Engineer: The target is a thioredoxin domain-containing protein from the PVC group, possibly just one domain, and the binder is a nanobody.

Target: MSVQKIEFTDANFDAETREGLSVVCFEDPLDRECRKEAAFVEKAANTIAERIKLGNCDIENCPTLAERFRVTSIPTILIIRDGKEVERLTGFRHEKALVKHLKKHVGDDLQDL

Starting design: QVQLVESGGGLVQAGGSLRLACIASGRTDDIYAMAWFRQAPGKEREFVAAIRWISEKTYYGESVKGRFTISRDNAKNTVYLQMNRLKPEDTAVYFCAANLNRRFFLRFTEAYAFWGQGTQVTVSS

The predicted pose of the binder on its target:
Amino acid sequence: MSVQKIEFTDANFDAETREGLSVVCFEDPLDRECRKEAAFVEKAANTIAERIKLGNCDIENCPTLAERFRVTSIPTILIIRDGKEVERLTGFRHEKALVKHLKKHVGDDLQDL
Amino acid sequence: QVQLVESGGGLVQAGGSLRLACIASGRTDDIYAMAWFRQAPGKEREFVAAIRWISEKTYYGESVKGRFTISRDNAKNTVYLQMNRLKPEDTAVYFCAANLNRRFFLRFTEAYAFWGQGTQVTVSS
């Protein structure tokens, strides 16, 4: 399933995450390990049967969203289901672990796929 | 491993100006950013301003934006806070802090491994 890639901002966050499954990545694109993690997140999201809105918040450009959710460090991934935070992942993880975490939150009719 | 020493605090009338300085010493090669926080009696420590060491990009708390300016002296490992149009609400102990881990958001105290002892700023009406 292809992902819908989004740059999250204060203005679009609530509207974009109101429905469905969203993955919000707080990161630094200039950090080599964060770039590797972002690639793992994208691959994991493409593995999931439900279409995922995958978006980033750059450490330089999203301090207001980070403050709102009290995200103090990167990488941090928020999993949002229908506008609500359902899981938070701090630190670096490989694709297999990310798939496991994302699968927990897909719609019930998609859990076995 | 990093020592931070603030100076420049004092008593000033409302509308006045002060310039704080923070000198970093010790193992300063790992500093990614420096910041000022402040704490008034009975309140939690509040973010004031930060500057990234190399790019010199600056960040300000909403209550001080437009009035305070953070800057850096590359030759002296020194960070300054120019405080203009001071208000009684700016009365606090001002702390210098050093960030050694670029994976933290600079507005949070968790970003800072080393802190100065603080310098008192008192703004009278």

How does it sit?

Analyst: All structures and outcomes here are computed, not measured in a lab. Numbering is sequential along each chain, not an antibody scheme. The binder's CDR3 lays Phe105 and Phe108 against the target's helix and loop around Ala66 to Ile74, flanked by salt bridges to target Asp31, Glu67 and Arg70. CDR2 reaches target Glu60.

Engineer: Each step changes the incumbent, the best binder so far. Binder Phe108, in CDR3, rests on target Ala66, Glu67 and Arg70 through Thr72. Does p.Phe108Arg give the target a stronger partner?

Analyst: No, a far weaker one is predicted, with no reliable pose. A flexible, charged side chain probably substitutes poorly for a flat ring here.

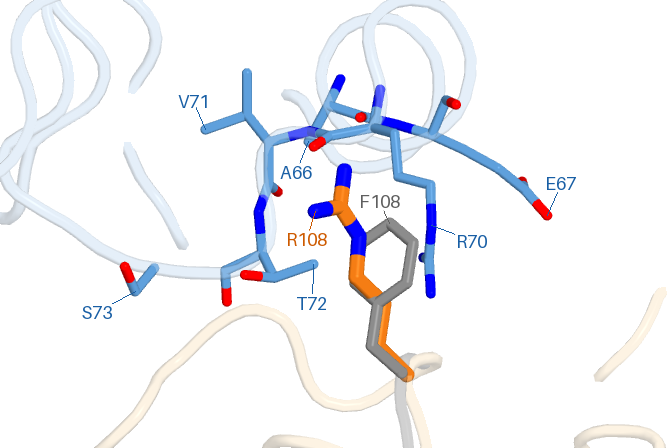
Binder p.Phe108Arg overlaid on the earlier pose near target Ala66 and Arg70, with the old side chain gray, the new orange and target residues blue. These views use one predicted model apiece and draw its polar contacts as dashes; only those that persist from model to model count as bonds in the text.

Engineer: CDR3's Phe105 contacts target Phe26, Ile59, Ala66, Val71, Thr72 and Ile74. True or false: p.Phe105Ile boosts affinity.

Analyst: False; predicted affinity falls. Isoleucine keeps the backbone hydrogen bond to target Thr72 and adds Ser73, but loses Phe26 and Ala66. Shorter reach may cost it in this setting.

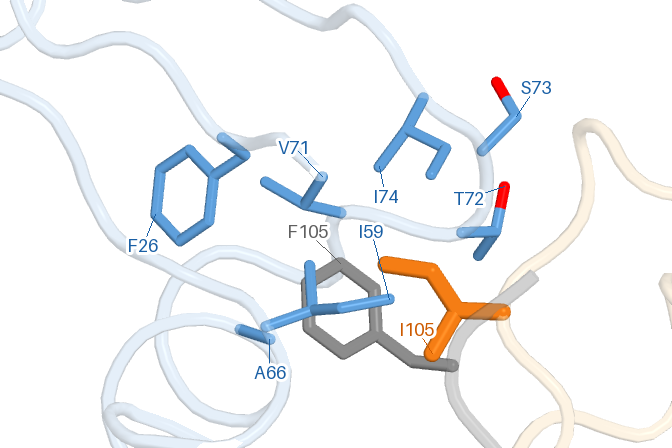
Binder p.Phe105Ile near target Phe26, Ile59 and Thr72.

Engineer: CDR3's Arg103 pairs with target Asp31, lies against Ile74 and Phe92, and bonds backbone to backbone with Ile74. Is p.Arg103Lys a downgrade?

Analyst: Yes, a predicted downgrade. Lysine adds a salt bridge to target Glu33 but leaves Phe92, perhaps missing arginine's broad, flat tip.

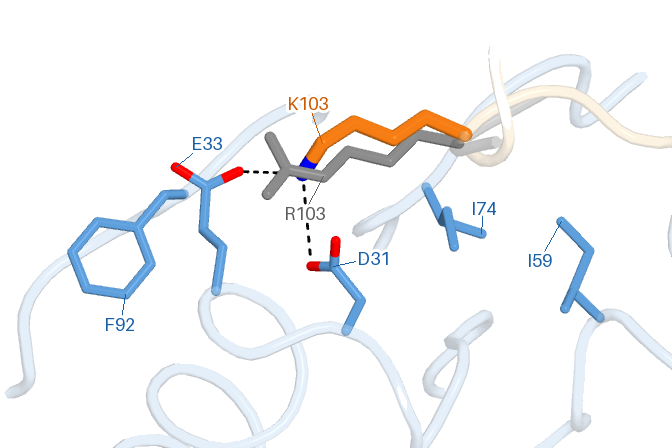
Binder p.Arg103Lys near target Asp31, Glu33 and Phe92.

Engineer: In CDR2, Arg52 forms a salt bridge with target Glu60, Tyr59 hydrogen-bonds to it, and Lys57 grazes it. Do p.Arg52Val, p.Lys57Arg and p.Tyr59Lys, with p.Arg103Leu, damage the interface?

Analyst: Yes, modelled binding suffers badly, in a different pose. Binder Arg57 and Lys59 pair with target Glu60, while Leu103 lies on Thr72 and Ser73, without the Asp31 and Ile74 bonds. No single change can be blamed.

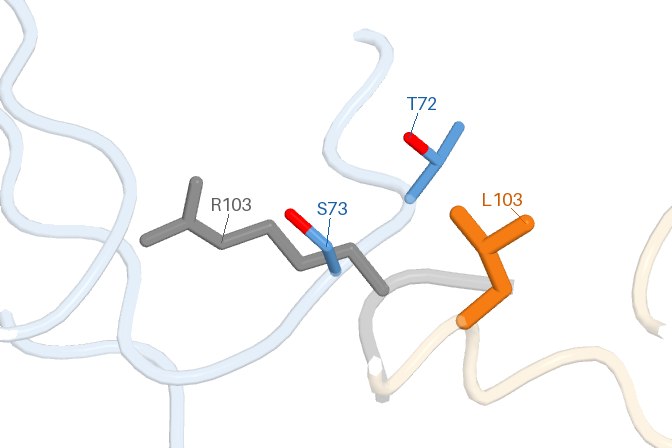
Binder p.Arg103Leu near target Thr72 and Ser73, with the old binder overlaid on the new pose.

Engineer: CDR3's Phe104 leans on target Ser73, next to the binder's Phe105. What would you expect from p.Phe104His with p.Phe105Met?

Analyst: Probably much weaker binding, with no trustworthy placement. Replacing both neighbouring phenyl rings may unsettle the loop.

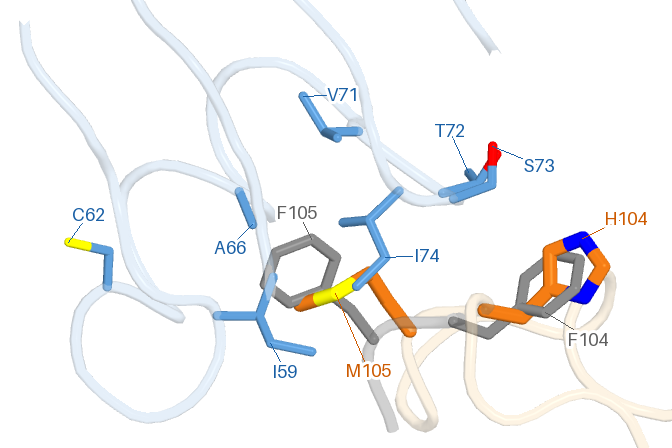
Binder p.Phe104His and p.Phe105Met near target Ile59, Thr72 and Ser73.

Engineer: Do p.Arg52Ser and p.Tyr59Phe, at target Glu60, with p.Phe104Glu at Ser73 and p.Phe108Trp at Ala66, make a stronger partner?

Analyst: No, a much weaker one by prediction, without a dependable pose. Removing polar partners for Glu60 while adding acid near an acidic surface could contribute.

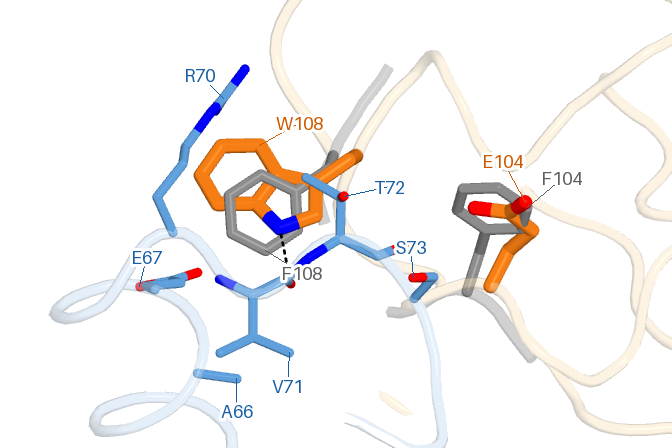
Binder p.Phe108Trp and p.Phe104Glu near target Ala66, Arg70 and Ser73.

Engineer: CDR3's Arg102 pairs with target Asp31. True or false: p.Arg102Tyr, with p.Tyr59Lys at Glu60, p.Phe104Trp at Ser73 and p.Phe105Leu at Ile59, boosts affinity.

Analyst: False; computed affinity drops sharply and the pose is uncertain. Tyrosine cannot form that salt bridge, though the other changes may matter too.

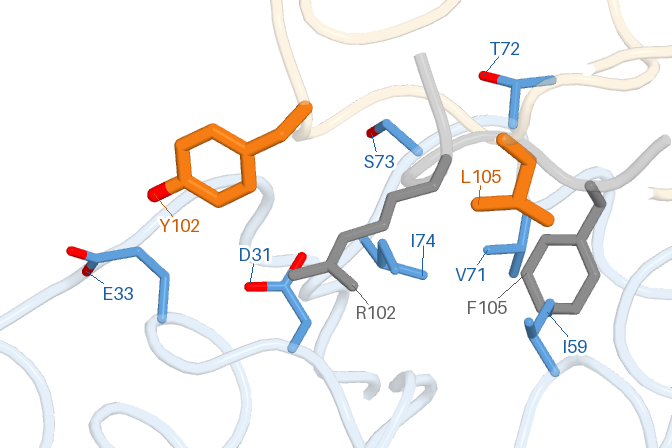
Binder p.Phe105Leu and p.Arg102Tyr near target Asp31, Ile59 and Thr72.

Engineer: Is p.Phe104Leu alone, where the ring meets target Ser73, a downgrade?

Analyst: Yes, a large predicted downgrade, with no clear pose. That modest contact doesn't explain it; the ring may support this version of CDR3.

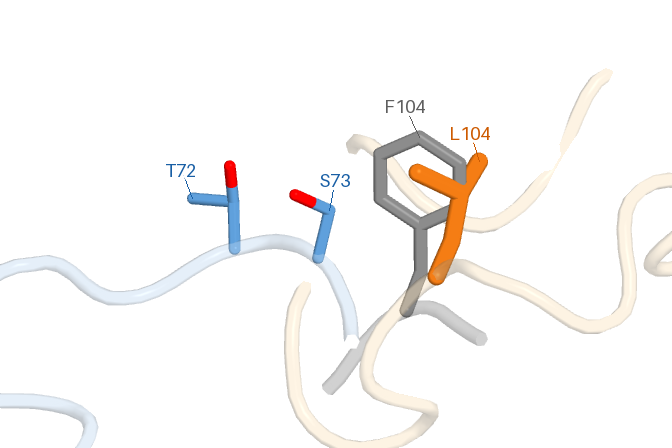
Binder p.Phe104Leu near target Thr72 and Ser73.

Engineer: Does p.Phe108Leu damage the interface along target Ala66 to Thr72?

Analyst: Yes, binding likely suffers greatly, and no convincing pose emerges. Since leucine and arginine both fare poorly, this patch seems to need the ring's shape as well as nonpolar character.

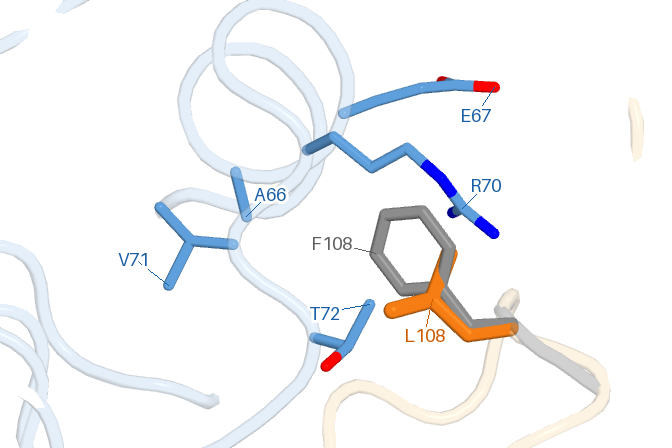
Binder p.Phe108Leu overlaid on the earlier pose near target Ala66, Arg70 and Val71.

Engineer: What about p.Lys57Asp, which skims target Glu60 and Asn61, with p.Arg103Gly at Asp31 and Ile74?

Analyst: Expect far weaker binding, with the placement unresolved. Aspartate might repel Glu60, while glycine removes a salt bridge and may loosen CDR3.

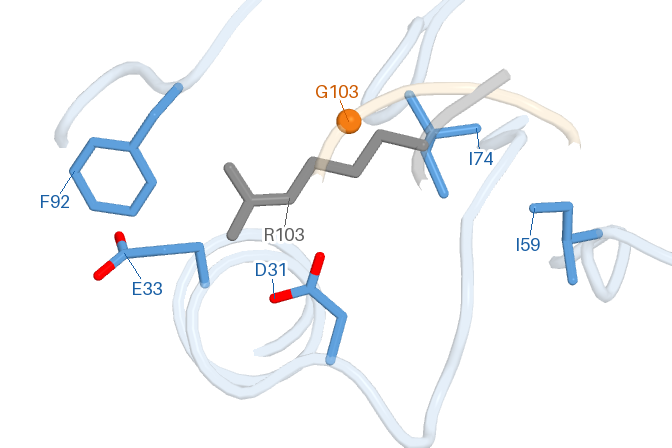
Binder p.Arg103Gly near target Asp31, Ile74 and Phe92.

Engineer: Does p.Phe104His alone, at target Ser73, make a stronger partner?

Analyst: No, a far weaker one is predicted, again lacking a reliable pose. A smaller, polar ring apparently cannot stand in for phenylalanine in this loop.

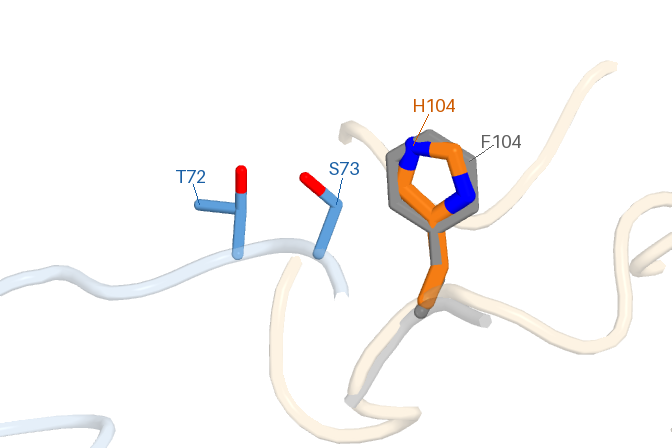
Binder p.Phe104His near target Thr72 and Ser73.

Engineer: True or false: p.Phe105Tyr, where the ring meets target Phe26 and Ile59, boosts affinity.

Analyst: False; predicted affinity plunges, with no settled pose. The added hydroxyl probably crowds a nonpolar site that offers it little to bond with.

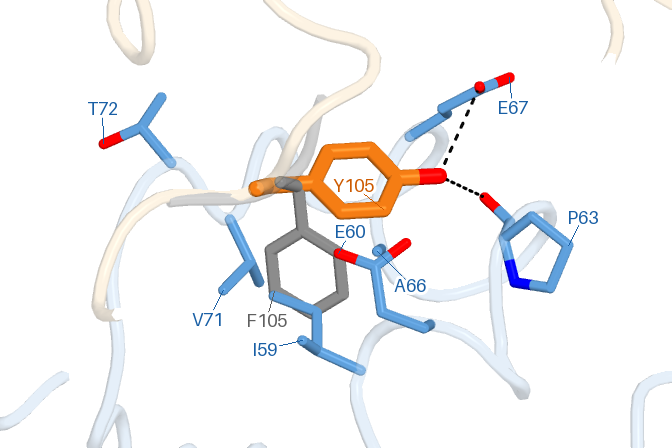
Binder p.Phe105Tyr near target Ile59, Ala66 and Val71.

Engineer: Take p.Arg52Lys and p.Lys57Ala, by target Glu60, with p.Arg103Lys at Asp31 and p.Phe104Leu at Ser73. A downgrade?

Analyst: Yes, a steep one by prediction, and the pose is doubtful. Both CDR3 changes hurt individually, so this says little about the CDR2 pair.

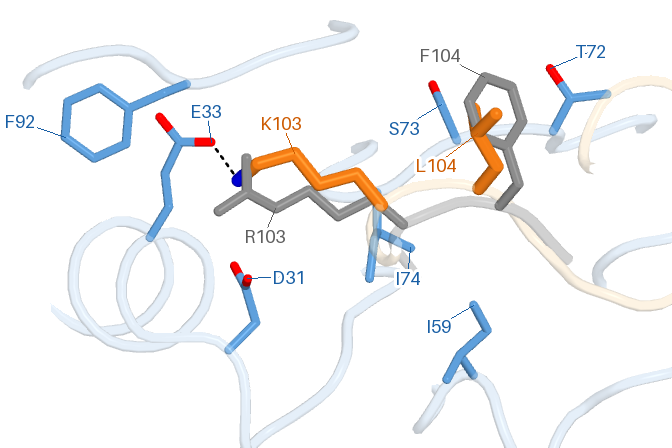
Binder p.Arg103Lys and p.Phe104Leu near target Asp31, Ser73 and Ile74.

Engineer: Does p.Arg52Ile, at the salt bridge to target Glu60, damage the interface?

Analyst: Yes, binding likely suffers. Isoleucine only brushes Glu60, and binder Tyr59 loses its hydrogen bond there. This acidic loop seems to favor a positive partner.

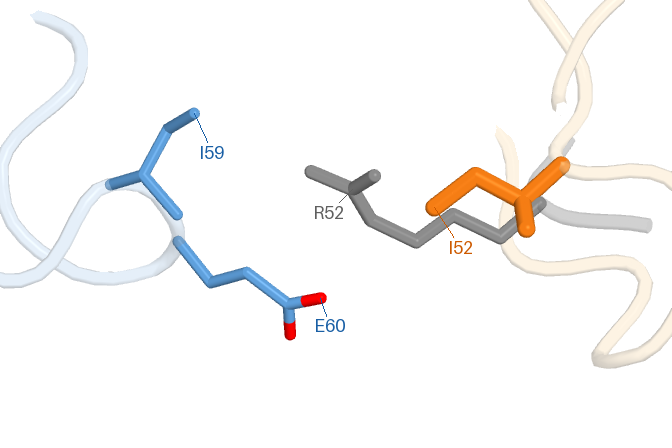
Binder p.Arg52Ile near target Ile59 and Glu60.

Engineer: CDR3's Glu110 pairs with target Arg70. What would you expect from p.Glu110Ile, with p.Arg102Leu and p.Arg103His at Asp31 and p.Phe105Tyr at Ile59?

Analyst: Probably far weaker binding, with no credible pose. Charged partners for Asp31 and Arg70 disappear, though the tyrosine is already harmful alone.

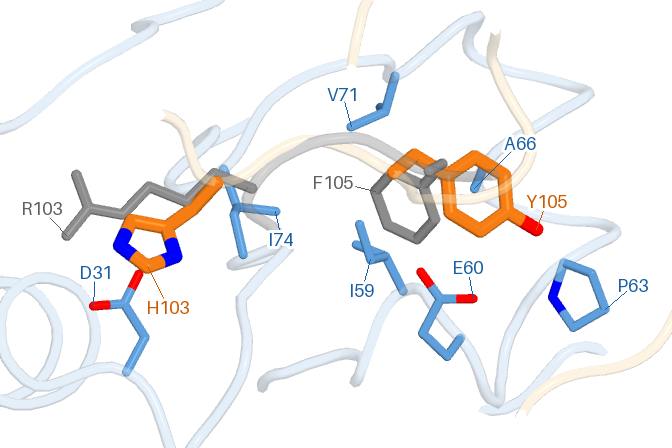
Binder p.Phe105Tyr and p.Arg103His near target Asp31, Ile59 and Ile74.

Engineer: Do p.Arg103Leu, p.Phe104Thr, p.Phe105Tyr and p.Phe108Trp, spanning CDR3's contacts with target Asp31 and Ala66 to Ile74, make a stronger partner?

Analyst: No, a much weaker one is modelled, and the pose shifts. Binder Thr104 takes over the backbone bond to target Thr72, Trp108 has no lasting contact, and Glu110 loses target Arg70. The loop appears to slip out of register.

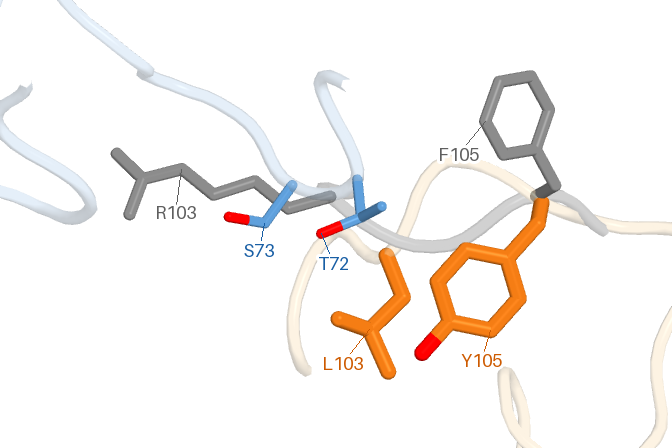
Binder p.Phe105Tyr and p.Arg103Leu near target Thr72 and Ser73, with the old binder overlaid on the new pose.

Engineer: CDR2's Ser55 has no lasting target contact. True or false: p.Ser55Asn, with p.Arg103Lys at target Asp31, p.Phe104Leu at Ser73 and p.Phe105Val at Ile59, boosts affinity.

Analyst: True, predicted affinity rises, and all four changes enter the incumbent. Asn55 grazes target Leu30, Lys103 pairs with Asp31 and Glu33, and Leu104 keeps Ser73. Val105 contacts Ile59, Thr72 and Ser73, and the backbone bonds survive. Lys103 and Leu104 each hurt alone, so the smaller residues may fit only together, but no change can be credited separately.

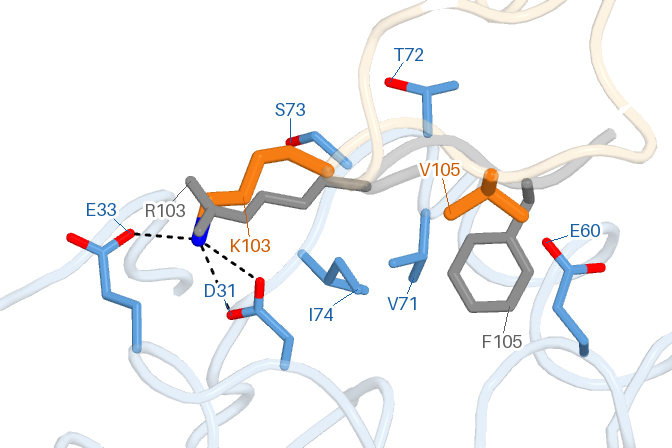
Binder p.Phe105Val and p.Arg103Lys near target Asp31, Glu33 and Thr72.

Engineer: In this incumbent, Arg52 pairs with target Asp28 and Glu60. Is p.Arg52Lys a downgrade?

Analyst: No, a predicted upgrade, and it carries forward. Lysine keeps only the Asp28 salt bridge, so the contacts don't explain the gain. Unlike isoleucine, it preserves the positive charge.

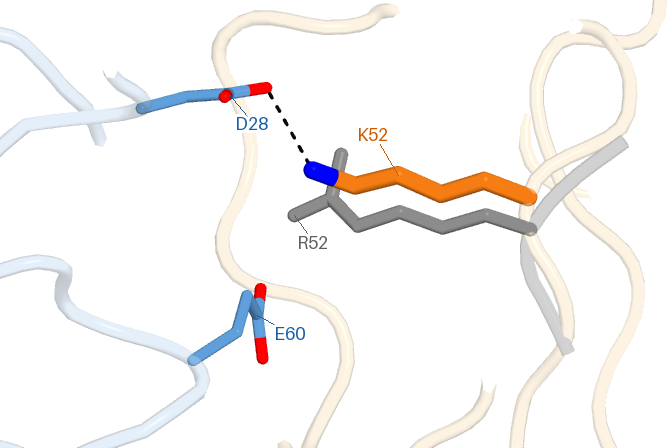
Binder p.Arg52Lys near target Asp28 and Glu60.

Engineer: Neither CDR2's Lys57 nor CDR3's Asn101 now touches the target consistently. Do p.Lys57Ala and p.Asn101Asp damage the interface?

Analyst: No, they likely benefit binding, and both are kept. Neither gains a lasting contact, and binder Lys103 loses target Asp31. The benefit may be indirect, through loop shape or charge balance, and cannot be assigned to either.

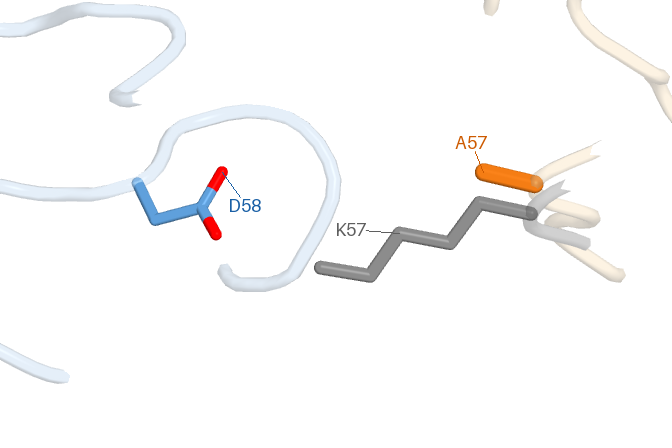
Binder p.Lys57Ala near target Asp58.

Engineer: Which design is best overall?

Analyst: This incumbent, predicted to bind far better than the start, with a confidently modelled interface. It carries p.Arg52Lys, p.Ser55Asn, p.Lys57Ala, p.Asn101Asp, p.Arg103Lys, p.Phe104Leu and p.Phe105Val.

Final design: QVQLVESGGGLVQAGGSLRLACIASGRTDDIYAMAWFRQAPGKEREFVAAIKWINEATYYGESVKGRFTISRDNAKNTVYLQMNRLKPEDTAVYFCAANLDRKLVLRFTEAYAFWGQGTQVTVSS

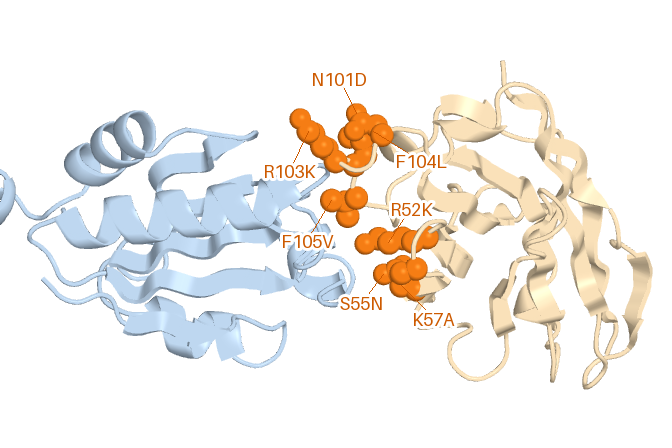
The final complex, with the target pale blue, the binder pale orange and changed side chains as orange spheres.

Engineer: So what does this target want?

Analyst: The predictions favor a CDR3 whose backbone bonds to target Thr72 and Ile74, through binder positions 105 and 103. They favor phenylalanine at binder 108, over target Ala66 to Thr72, and a nonpolar residue at 105, against target Ile59. Binder Tyr59 and Leu106 rest on target Glu60.

Around that core, they favor complementary charges: binder Lys52 with target Asp28, Arg102 with Asp31, Lys103 with Glu33, Arg107 with Glu67, and Glu110 with Arg70.

They disfavor arginine or leucine at binder 108, tyrosine at 105, histidine at 104, and removing the charge at 52. Smaller residues at 103 to 105 are favored only as a set, seen alongside Asn55, so judge that stretch as a unit.